# Antibody Fv against a PLP-dependent transferase: interface swaps

Target Arg109 is the residue to notice first: a positively charged helix residue beside target Val47 and Ile112, on a face otherwise made mostly of small or nonpolar side chains. Next to it runs a strand, Ala59 to Arg62, and loops that include Pro56, Glu68 and Ala93. The target is a PLP-dependent transferase from Atopobiaceae, and the sequence shown may be only one domain of it.

The binder is an antibody Fv. H: marks its heavy chain and L: its light chain, each numbered sequentially along the sequence shown. Structures and outcomes alike are a prediction model's view of the interface, not lab results.

Target sequence: MADARYGSGLVPGGAGAGPLPSLEALGALSREMGSERWRLCSDVAQVVASYLACHPRVARVRYPGLREDALYGRASCELVGGFGPIVCYEDAATGEWHTLDLTDETDARAVIARLG

Starting design: VH: EVQLVESGPALVKPTQTLTLTCSFSGFSLSDSPGAISWIRQPPGKALEWLALIQTNLDIGYITYSSSLKTRLTISKDTSKSQVVLTMTNMDPVDTATYYCARSSAYQNNDNKPFNLWGRGTLVTVSS VL: QPVLTQPPSASGTPGQRVTISCSGSSSNIGRMAVSWYQQVPGTAPKLLIYGNSNRPSGVPDRFSGSKSATSASLAISGLQSEDEADYYCAAWDVGPDPSSVFGGGTKLTVL

Co-folded model of the target and the binder:
Amino acid sequence: MADARYGSGLVPGGAGAGPLPSLEALGALSREMGSERWRLCSDVAQVVASYLACHPRVARVRYPGLREDALYGRASCELVGGFGPIVCYEDAATGEWHTLDLTDETDARAVIARLG
Amino acid sequence: EVQLVESGPALVKPTQTLTLTCSFSGFSLSDSPGAISWIRQPPGKALEWLALIQTNLDIGYITYSSSLKTRLTISKDTSKSQVVLTMTNMDPVDTATYYCARSSAYQNNDNKPFNLWGRGTLVTVSS
Amino acid sequence: QPVLTQPPSASGTPGQRVTISCSGSSSNIGRMAVSWYQQVPGTAPKLLIYGNSNRPSGVPDRFSGSKSATSASLAISGLQSEDEADYYCAAWDVGPDPSSVFGGGTKLTVL
């Protein structure tokens, strides 16, 4: 992924609270990572997004792998092997958006434990 | 068809522990995000939320009513398609109809909280 | 005490419009979407309104919901005898102890 706005790892509130990367950017990242790494980080991100989706301190979640996300239909047709490592969520109390980059995460339980 | 059915004892003595089971069918715990709550209603009184467990994940989010959390434990058994609530030290004021209810897990304005309810089970606490 | 405040009763005659209020705080209705439930006596509650103003499939369009600041309102137009029921508002509270909170309920009588 060549997009300079692609955030860093697990630190909530990384630079640029905003929309998910474009599907073109996610496709490019998938090709760069290779299928095994992409599948692993996508599996972690799917679990983390699903955890946040029912969390009472989270007002909204954006992840292409959530069926109700606006990108789900296109992403399911255009991405192969997973929906990528980027999850965005809005804090219900503050209204601030946070971006999680799970590219190097292999254990969803560890991520969930840090998010609390 | 998606269904929720509560089960447990109709009568409990004071100080005993209540165990309630919510059995569900027509959806999988591993499907889209979702949660099951327990909600009670004393006869002729208002609804009171007790606890929530996220059901689509192995380590789903759990939360409890702050006033009752020391007495409540919620858990799930994916192999049996069940969610279980345990409430300790029952008292006659805990007499109520106990419901389980499912919320859809879409985290935008399309969230449907408690969109599916069981029929409820009356639990009477009396000596 | 319920965290959300509703009038204990409301009444109307067939064909009229009735509103039921629900008053909360900045940590619940002020931040989170409101839902409404209809409960016919002897039955489980049924979701009537979600996301402040959305109707699930099967709920007539004479039921409507709205929210302003920390208060919400359910309106029933064209009141019918089958609307006689208890009505509850609900929302998540994102305070120090996150929880779902209900109103005390409003008993609607159709005269």

In the starting design, H:Asp58 forms a salt bridge with target Arg109. H:Leu57 and H:Tyr61 cover the neighboring helix, and the light chain holds the loops around target Pro56 and Ala93. This design is the first reference; each candidate is compared with the reference of its moment.

## H:p.Tyr61Asp with L:p.Val94Leu

H:p.Tyr61Asp and L:p.Val94Leu, and their consequence for complex formation with the target: a large predicted loss. The reference stays. In it, H:Tyr61 lies against target Tyr51, His55 and Pro56, while L:Val94 touches target Ala92 and Ala93. The model finds no reliable placement for either new side chain. A likely factor is that aspartate gives up the aromatic ring that covers this patch.

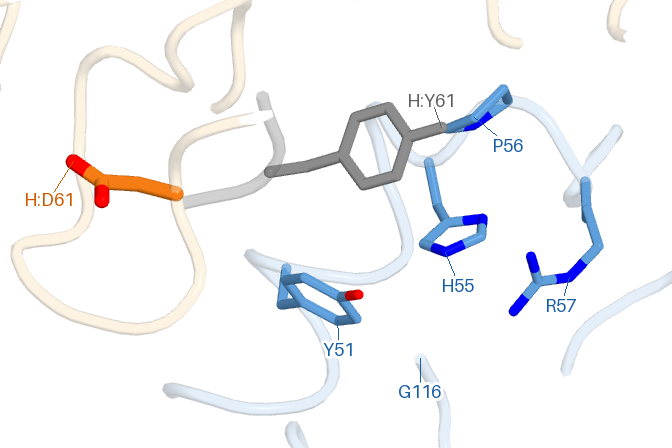
Close-up of H:p.Tyr61Asp, with the old side chain gray, the new one orange and target Tyr51, His55, Pro56, Arg57 and Gly116 blue. Only one of the repeated predictions is pictured each time, with dashes for its possible hydrogen bonds; the description keeps to bonds found in a majority of the models.

## L:p.Arg31Phe with L:p.Pro98Trp

Here L:p.Arg31Phe and L:p.Pro98Trp are examined together. Binding to the target is predicted to be diminished by them, and the reference is kept. L:Arg31 hydrogen-bonds through its side chain to the backbone of target Ala93 and rests on that residue; L:Pro98 sits against target Arg57. Neither replacement is placed with confidence. Phenylalanine cannot make a side-chain hydrogen bond, which may contribute.

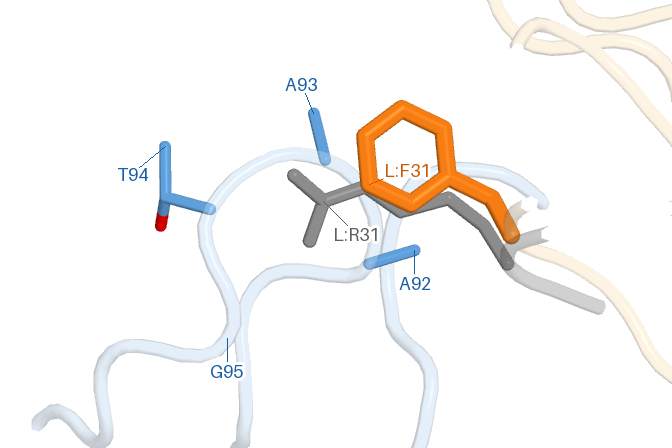
Close-up of L:p.Arg31Phe, laid onto the earlier design's pose, near target Ala92, Ala93, Thr94 and Gly95.

## H:p.Gly34Pro with H:p.Gln54Val

When H:p.Gly34Pro and H:p.Gln54Val are introduced into the reference, binding to the target is predicted to weaken. Neither swap is carried forward. H:Gly34 only grazes target Cys54, but H:Gln54 hydrogen-bonds to the backbone of target Ser50 and Tyr51 and lies against Tyr51 and Cys54. Both new residues lack a dependable pose. Valine has no polar group to replace glutamine's hydrogen bonds, a plausible part of the loss.

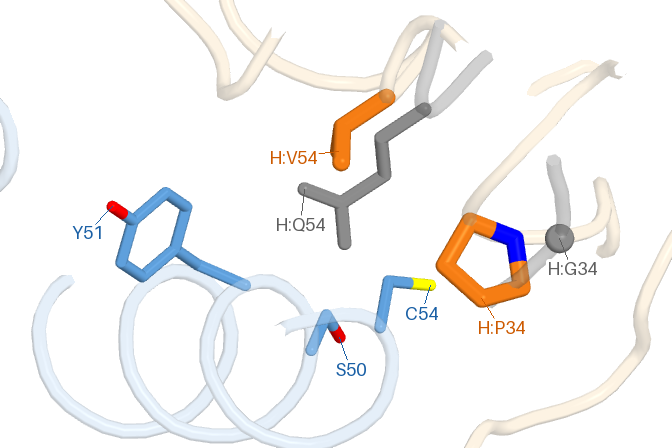
Close-up of H:p.Gln54Val and H:p.Gly34Pro, near target Ser50, Tyr51 and Cys54.

## H:p.Ala35Ile with L:p.Arg31Gln

In our computational screen, the pair H:p.Ala35Ile and L:p.Arg31Gln is predicted to weaken binding, so the reference is unchanged. H:Ala35 has no lasting contact with the target, whereas L:Arg31 holds the backbone of target Ala93. The model is unsure where either new side chain goes. Glutamine is polar but shorter than arginine and uncharged, so it may not hold the same spot.

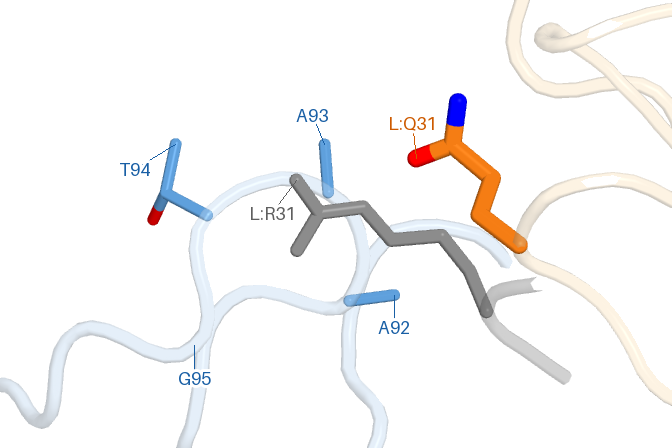
Close-up of L:p.Arg31Gln, near target Ala92, Ala93, Thr94 and Gly95.

## H:p.Leu57Ile with H:p.Asp58Lys and L:p.Arg31Leu

The triple swap H:p.Leu57Ile, H:p.Asp58Lys and L:p.Arg31Leu, and its consequence for complex formation: a large predicted loss. The reference remains in place. There, H:Leu57 rests on target Val47, Ser50 and Tyr51, H:Asp58 pairs with target Arg109, and L:Arg31 bonds to the backbone of target Ala93. No new side chain gets a trustworthy position. Lysine would put a positive charge near the positive Arg109, so repulsion is a reasonable suspect, though three swaps share the result.

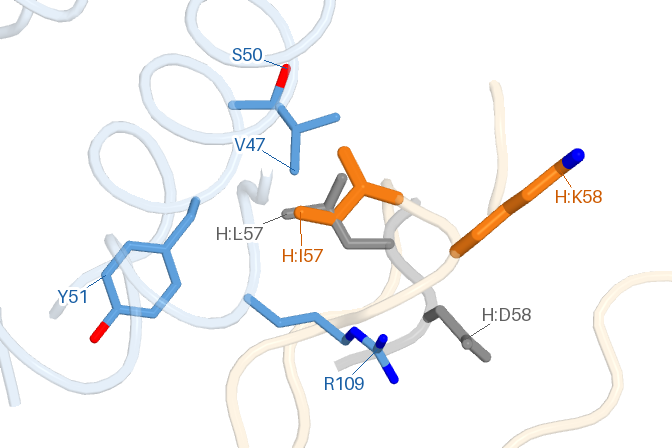
Close-up of H:p.Leu57Ile and H:p.Asp58Lys, near target Val47, Ser50, Tyr51 and Arg109.

## H:p.Gln107Ser with H:p.Asn108Gly

Here H:p.Gln107Ser and H:p.Asn108Gly are examined. Binding to the target is predicted to be enhanced by them, and this candidate becomes the reference. Locally, contact shrinks: H:Gln107 leaves target Ala53 and its serine replacement just brushes Glu68, while H:Asn108 loses its light touch on target Ala59 and Glu68. Elsewhere, H:Tyr106 gains packing and a side-chain hydrogen bond to the backbone at target Val61, and H:Lys112 reaches Cys54. H:Gln54 loses its bond to the backbone of Tyr51. Smaller side chains may let the CDR-H3 loop settle differently.

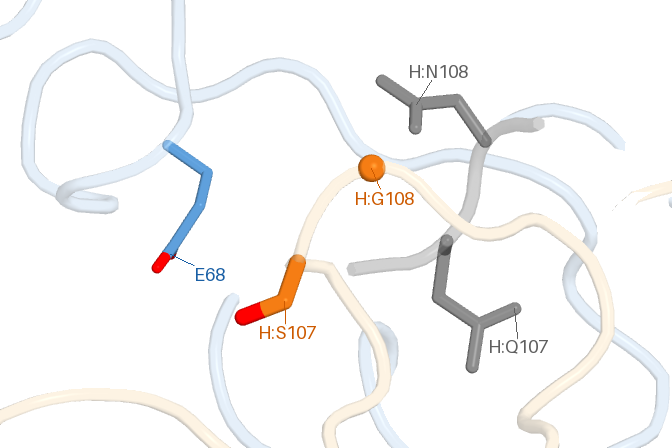
Close-up of H:p.Gln107Ser and H:p.Asn108Gly, with the old binder laid onto the new pose, near target Glu68.

## H:p.Gln54Lys with L:p.Arg31Met and L:p.Pro98Leu

When H:p.Gln54Lys, L:p.Arg31Met and L:p.Pro98Leu enter the reference, binding is predicted to weaken greatly. The reference is retained. In it, H:Gln54 bonds to the backbone of target Ser50 and touches Cys54, L:Arg31 holds Ala93, and L:Pro98 sits on Pro56 and Arg57. All three replacements lack a confident placement. Methionine cannot restore arginine's polar contact, which may be one cause among several.

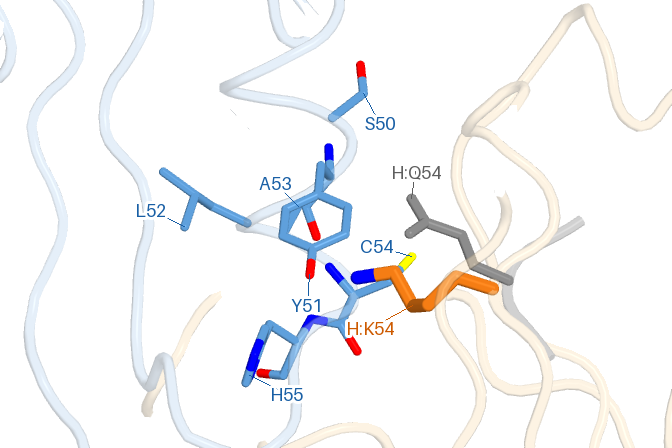
Close-up of H:p.Gln54Lys, laid onto the earlier design's pose, near target Ser50, Tyr51, Leu52, Ala53, Cys54 and His55.

## H:p.Asn56Pro with L:p.Arg31Gly

In our computational screen, H:p.Asn56Pro with L:p.Arg31Gly is predicted to weaken binding; the reference holds. H:Asn56 lightly touches target Ser50 and Cys54, and proline keeps only the faint Ser50 contact. At L:31, the bond to the backbone of target Ala93 disappears, leaving glycine near Ala92. H:Gln54 trades its bond to the backbone of Ser50 for one to Tyr51, H:Leu57 leaves Ser50, and H:Tyr106 loses its bond at Val61. Glycine's lack of a side chain fits the loss at Ala93.

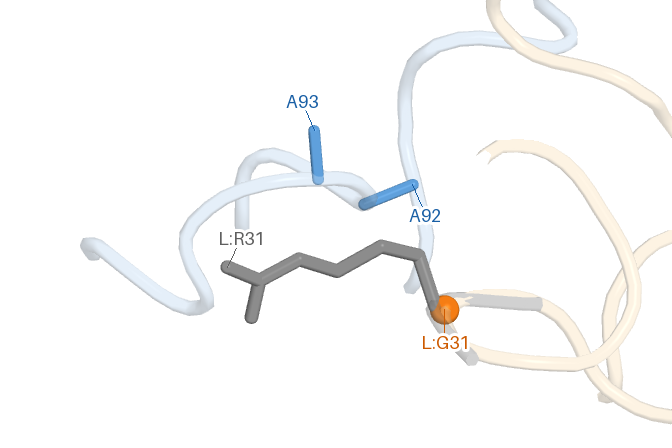
Close-up of L:p.Arg31Gly, near target Ala92 and Ala93.

## H:p.Tyr106Gly with L:p.Met32Arg

H:p.Tyr106Gly and L:p.Met32Arg, and their consequence for complex formation with the target: a predicted gain. Both swaps pass into the new reference. H:Tyr106 gives up its packing and hydrogen bond at target Val61, and glycine merely skims Glu68. L:Arg32 keeps the methionine's contact with Ala92 and adds a side-chain hydrogen bond to the backbone of Pro56. The salt bridge from H:Asp58 to target Arg109 also appears, while H:Lys112 loses a bond to the backbone of His55 and L:Arg31 its packing on Ala93. Arginine's polar reach may offset the lost tyrosine contacts.

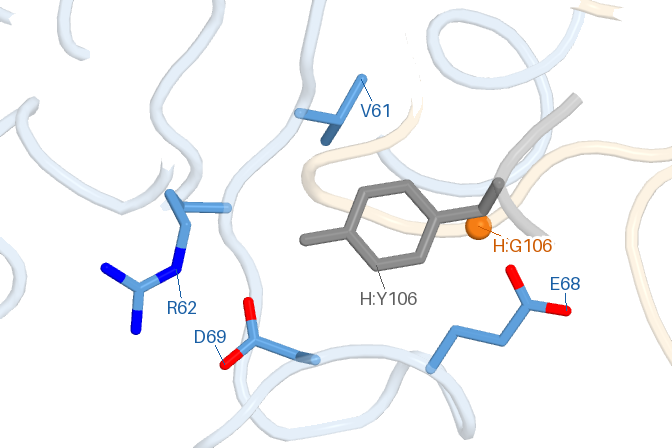
Close-up of H:p.Tyr106Gly, near target Val61, Arg62, Glu68 and Asp69.

## H:p.Ser107Tyr with L:p.Arg32Ile

Here H:p.Ser107Tyr and L:p.Arg32Ile are examined. Binding to the target is predicted to be greatly diminished by them, and the reference does not move. H:Ser107 only skirts target Glu68, but L:Arg32 bonds to the backbone of Pro56 and covers Ala92. The model commits to no pose for either newcomer. Isoleucine cannot form the side-chain hydrogen bond, a likely contributor.

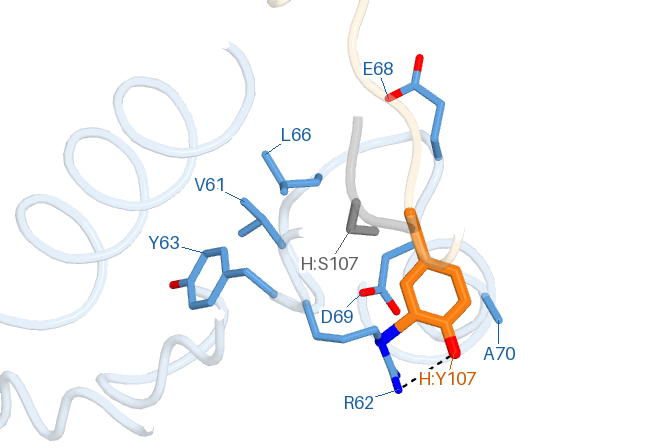
Close-up of H:p.Ser107Tyr, near target Val61, Arg62, Tyr63, Leu66, Glu68, Asp69 and Ala70.

## H:p.Ile59Phe with L:p.Pro98Gly

When H:p.Ile59Phe and L:p.Pro98Gly are introduced into the reference, predicted binding is left essentially unchanged. The reference is not replaced. H:Ile59 rests on target Arg109; phenylalanine also reaches Val47 and Ile112. Meanwhile L:Pro98, seated on target Pro56 and Arg57, gives way to a glycine that hardly meets Pro56. L:Arg31 gains a bond to the backbone of Thr94, and H:Gln54 leaves Tyr51. The larger ring's extra contact may balance what the glycine loses.

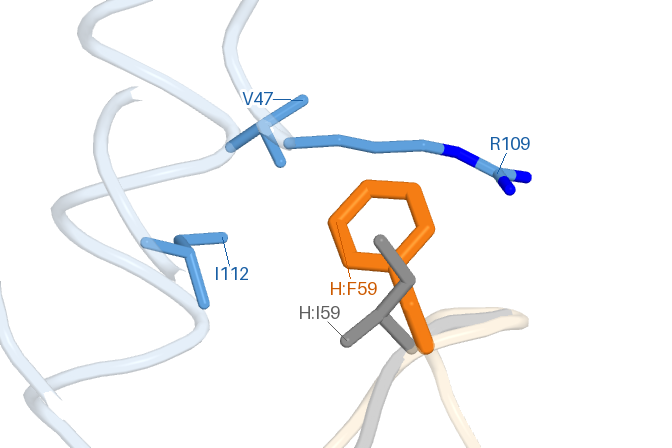
Close-up of H:p.Ile59Phe, near target Val47, Arg109 and Ile112.

## H:p.Ile59Asn with H:p.Asn109Arg and L:p.Ser100Pro

In our computational screen, the combination of H:p.Ile59Asn, H:p.Asn109Arg and L:p.Ser100Pro is predicted to weaken binding by a large margin. The reference stands. H:Ile59 lies on target Arg109, H:Asn109 has slight contact with Ala59, Arg60 and Glu68, and L:Ser100 has no stable target contact. None of the replacements is confidently posed. Asparagine swaps a nonpolar side chain for a polar one, which may suit this helix patch poorly.

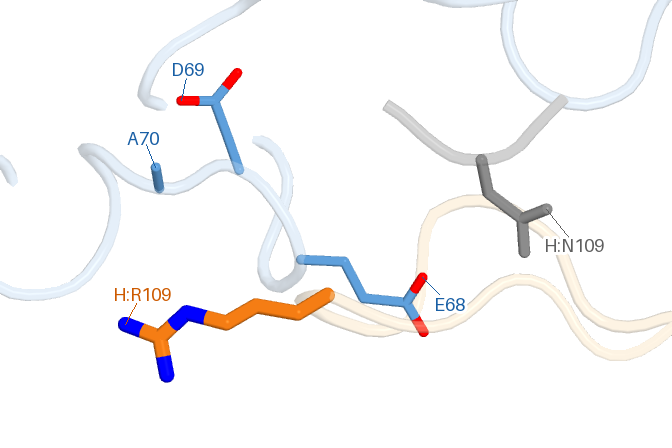
Close-up of H:p.Asn109Arg, laid onto the earlier design's pose, near target Glu68, Asp69 and Ala70.

## H:p.Tyr61Asp with H:p.Ser107Tyr

H:p.Tyr61Asp and H:p.Ser107Tyr, and their consequence for complex formation: a large predicted loss. The reference is untouched. H:Tyr61 still spans target Tyr51, His55 and Pro56, and H:Ser107 still has only a weak touch on Glu68. Neither new side chain is located reliably. Loss of the aromatic surface at H:61 is again a fair inference, but the bulkier residue at H:107 could share the blame.

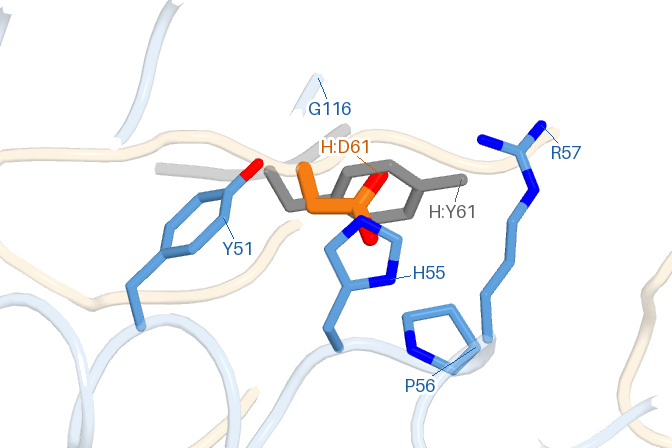
Close-up of H:p.Tyr61Asp, laid onto the earlier design's pose, near target Tyr51, His55, Pro56, Arg57 and Gly116.

## H:p.Gly34Ser with H:p.Pro113Ala

Here H:p.Gly34Ser and H:p.Pro113Ala are examined. Binding to the target is predicted to be enhanced by them, and the pair joins the reference. The contacts do not explain why: residue H:34 just grazes target Cys54 before and after, and residue H:113 has no firm target contact in either form.

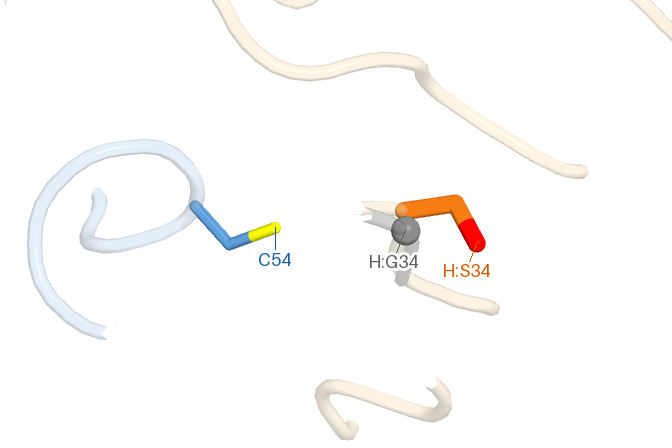
Close-up of H:p.Gly34Ser, near target Cys54.

## H:p.Ser103Met with H:p.Ser104Leu and H:p.Ser107Asp

When H:p.Ser103Met, H:p.Ser104Leu and H:p.Ser107Asp are introduced into the reference, binding to the target is predicted to improve. This candidate takes over as the reference. H:Met103 now covers target Cys54, where serine had no steady contact; H:Leu104, like the serine before it, has none. H:Ser107 gives up a hydrogen bond to the backbone of Val61, and aspartate sits against Glu68 instead. H:Asn56 gains a hydrogen bond to Ser50, H:Ala105 meets Cys54, and H:Gly106 forms a backbone-to-backbone bond with Asp69. Methionine's larger nonpolar side chain may help.

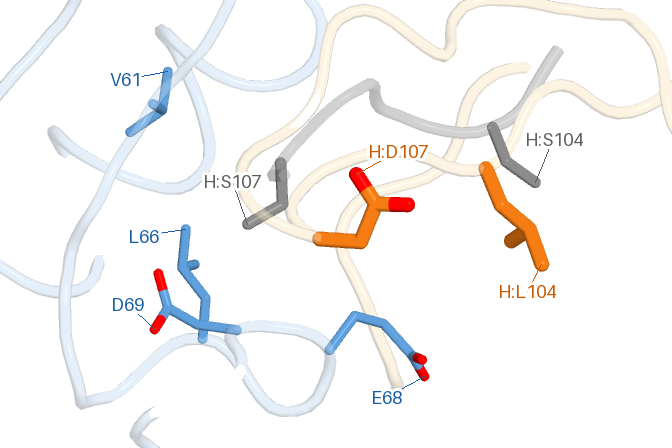
Close-up of H:p.Ser107Asp and H:p.Ser104Leu, near target Val61, Leu66, Glu68 and Asp69.

## H:p.Leu57Asp with H:p.Asp107Trp and L:p.Arg31Thr

In our computational screen, H:p.Leu57Asp, H:p.Asp107Trp and L:p.Arg31Thr together are predicted to weaken binding, and the reference is kept. H:Leu57 rests on target Val47, Ser50 and Tyr51; aspartate barely meets the first two. H:Trp107 actually adds contact, with Val61, Arg62, Glu68 and Asp69. L:Thr31 touches Ala92 and Ala93 but loses arginine's bond to the backbone of Ala93. L:Gly95 gains a backbone hydrogen bond to Arg57, while H:Ala105, H:Gly106 and H:Lys112 lose contacts with Ala53, Asp69 and Ala59. A charged, shorter side chain in place of leucine may be part of the cost.

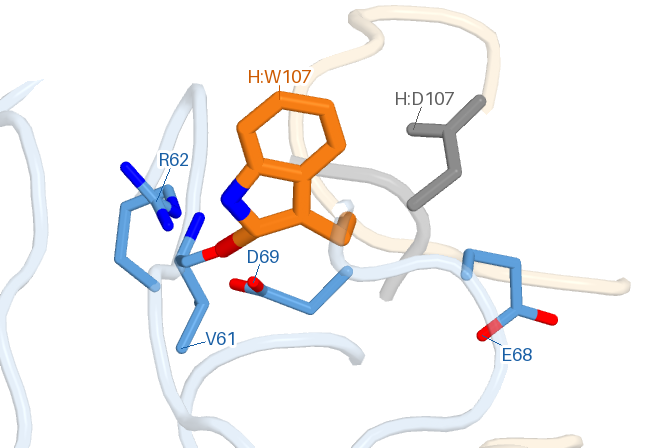
Close-up of H:p.Asp107Trp, near target Val61, Arg62, Glu68 and Asp69.

## The overall best

Final design: VH: EVQLVESGPALVKPTQTLTLTCSFSGFSLSDSPSAISWIRQPPGKALEWLALIQTNLDIGYITYSSSLKTRLTISKDTSKSQVVLTMTNMDPVDTATYYCARMLAGDGNDNKAFNLWGRGTLVTVSS VL: QPVLTQPPSASGTPGQRVTISCSGSSSNIGRRAVSWYQQVPGTAPKLLIYGNSNRPSGVPDRFSGSKSATSASLAISGLQSEDEADYYCAAWDVGPDPSSVFGGGTKLTVL

The best design is the reference that carries H:p.Ser103Met, H:p.Ser104Leu and H:p.Ser107Asp on top of the earlier accepted swaps. It is predicted to bind far better than the starting design, with a confidently modelled interface.

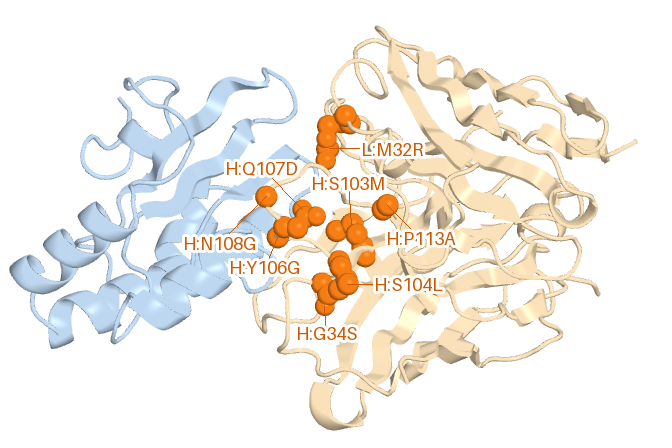
The whole final complex, with the target pale blue, the binder pale orange and the side chains that differ from the start shown as orange spheres.

## What this target wants from a binder

The predictions favor a nonpolar and aromatic heavy-chain surface over the target's helices. H:Leu57 covers Val47, Ser50 and Tyr51, and H:Tyr61 covers Tyr51, His55 and Pro56. At H:59, isoleucine or phenylalanine appears acceptable, while asparagine occurs only in a much weaker candidate. H:Gln54 supplies polar contact at Ser50; valine and lysine there both accompany losses.

On the light chain, the predictions favor arginine at L:31, to hold the backbone of Ala93. Every replacement tried there, whether aromatic, aliphatic, polar or absent as in glycine, comes with a loss, though always alongside other swaps. Arginine at L:32 is also favored, for its bond to the backbone of Pro56.

In CDR-H3, the favored pattern is small residues at H:106 and H:108, methionine at H:103 against Cys54, and aspartate at H:107. Tyrosine and tryptophan at H:107 appear only in weaker candidates, even though tryptophan adds contacts, so more contact does not guarantee a better prediction.

The main things to avoid are aspartate at H:57 or H:61 and a positive charge at H:58, facing Arg109. The H:Asp58 salt bridge is not listed in the final interface, so its importance is uncertain. Because swaps always came in groups, each of these preferences is a lead to test alone, not a settled rule.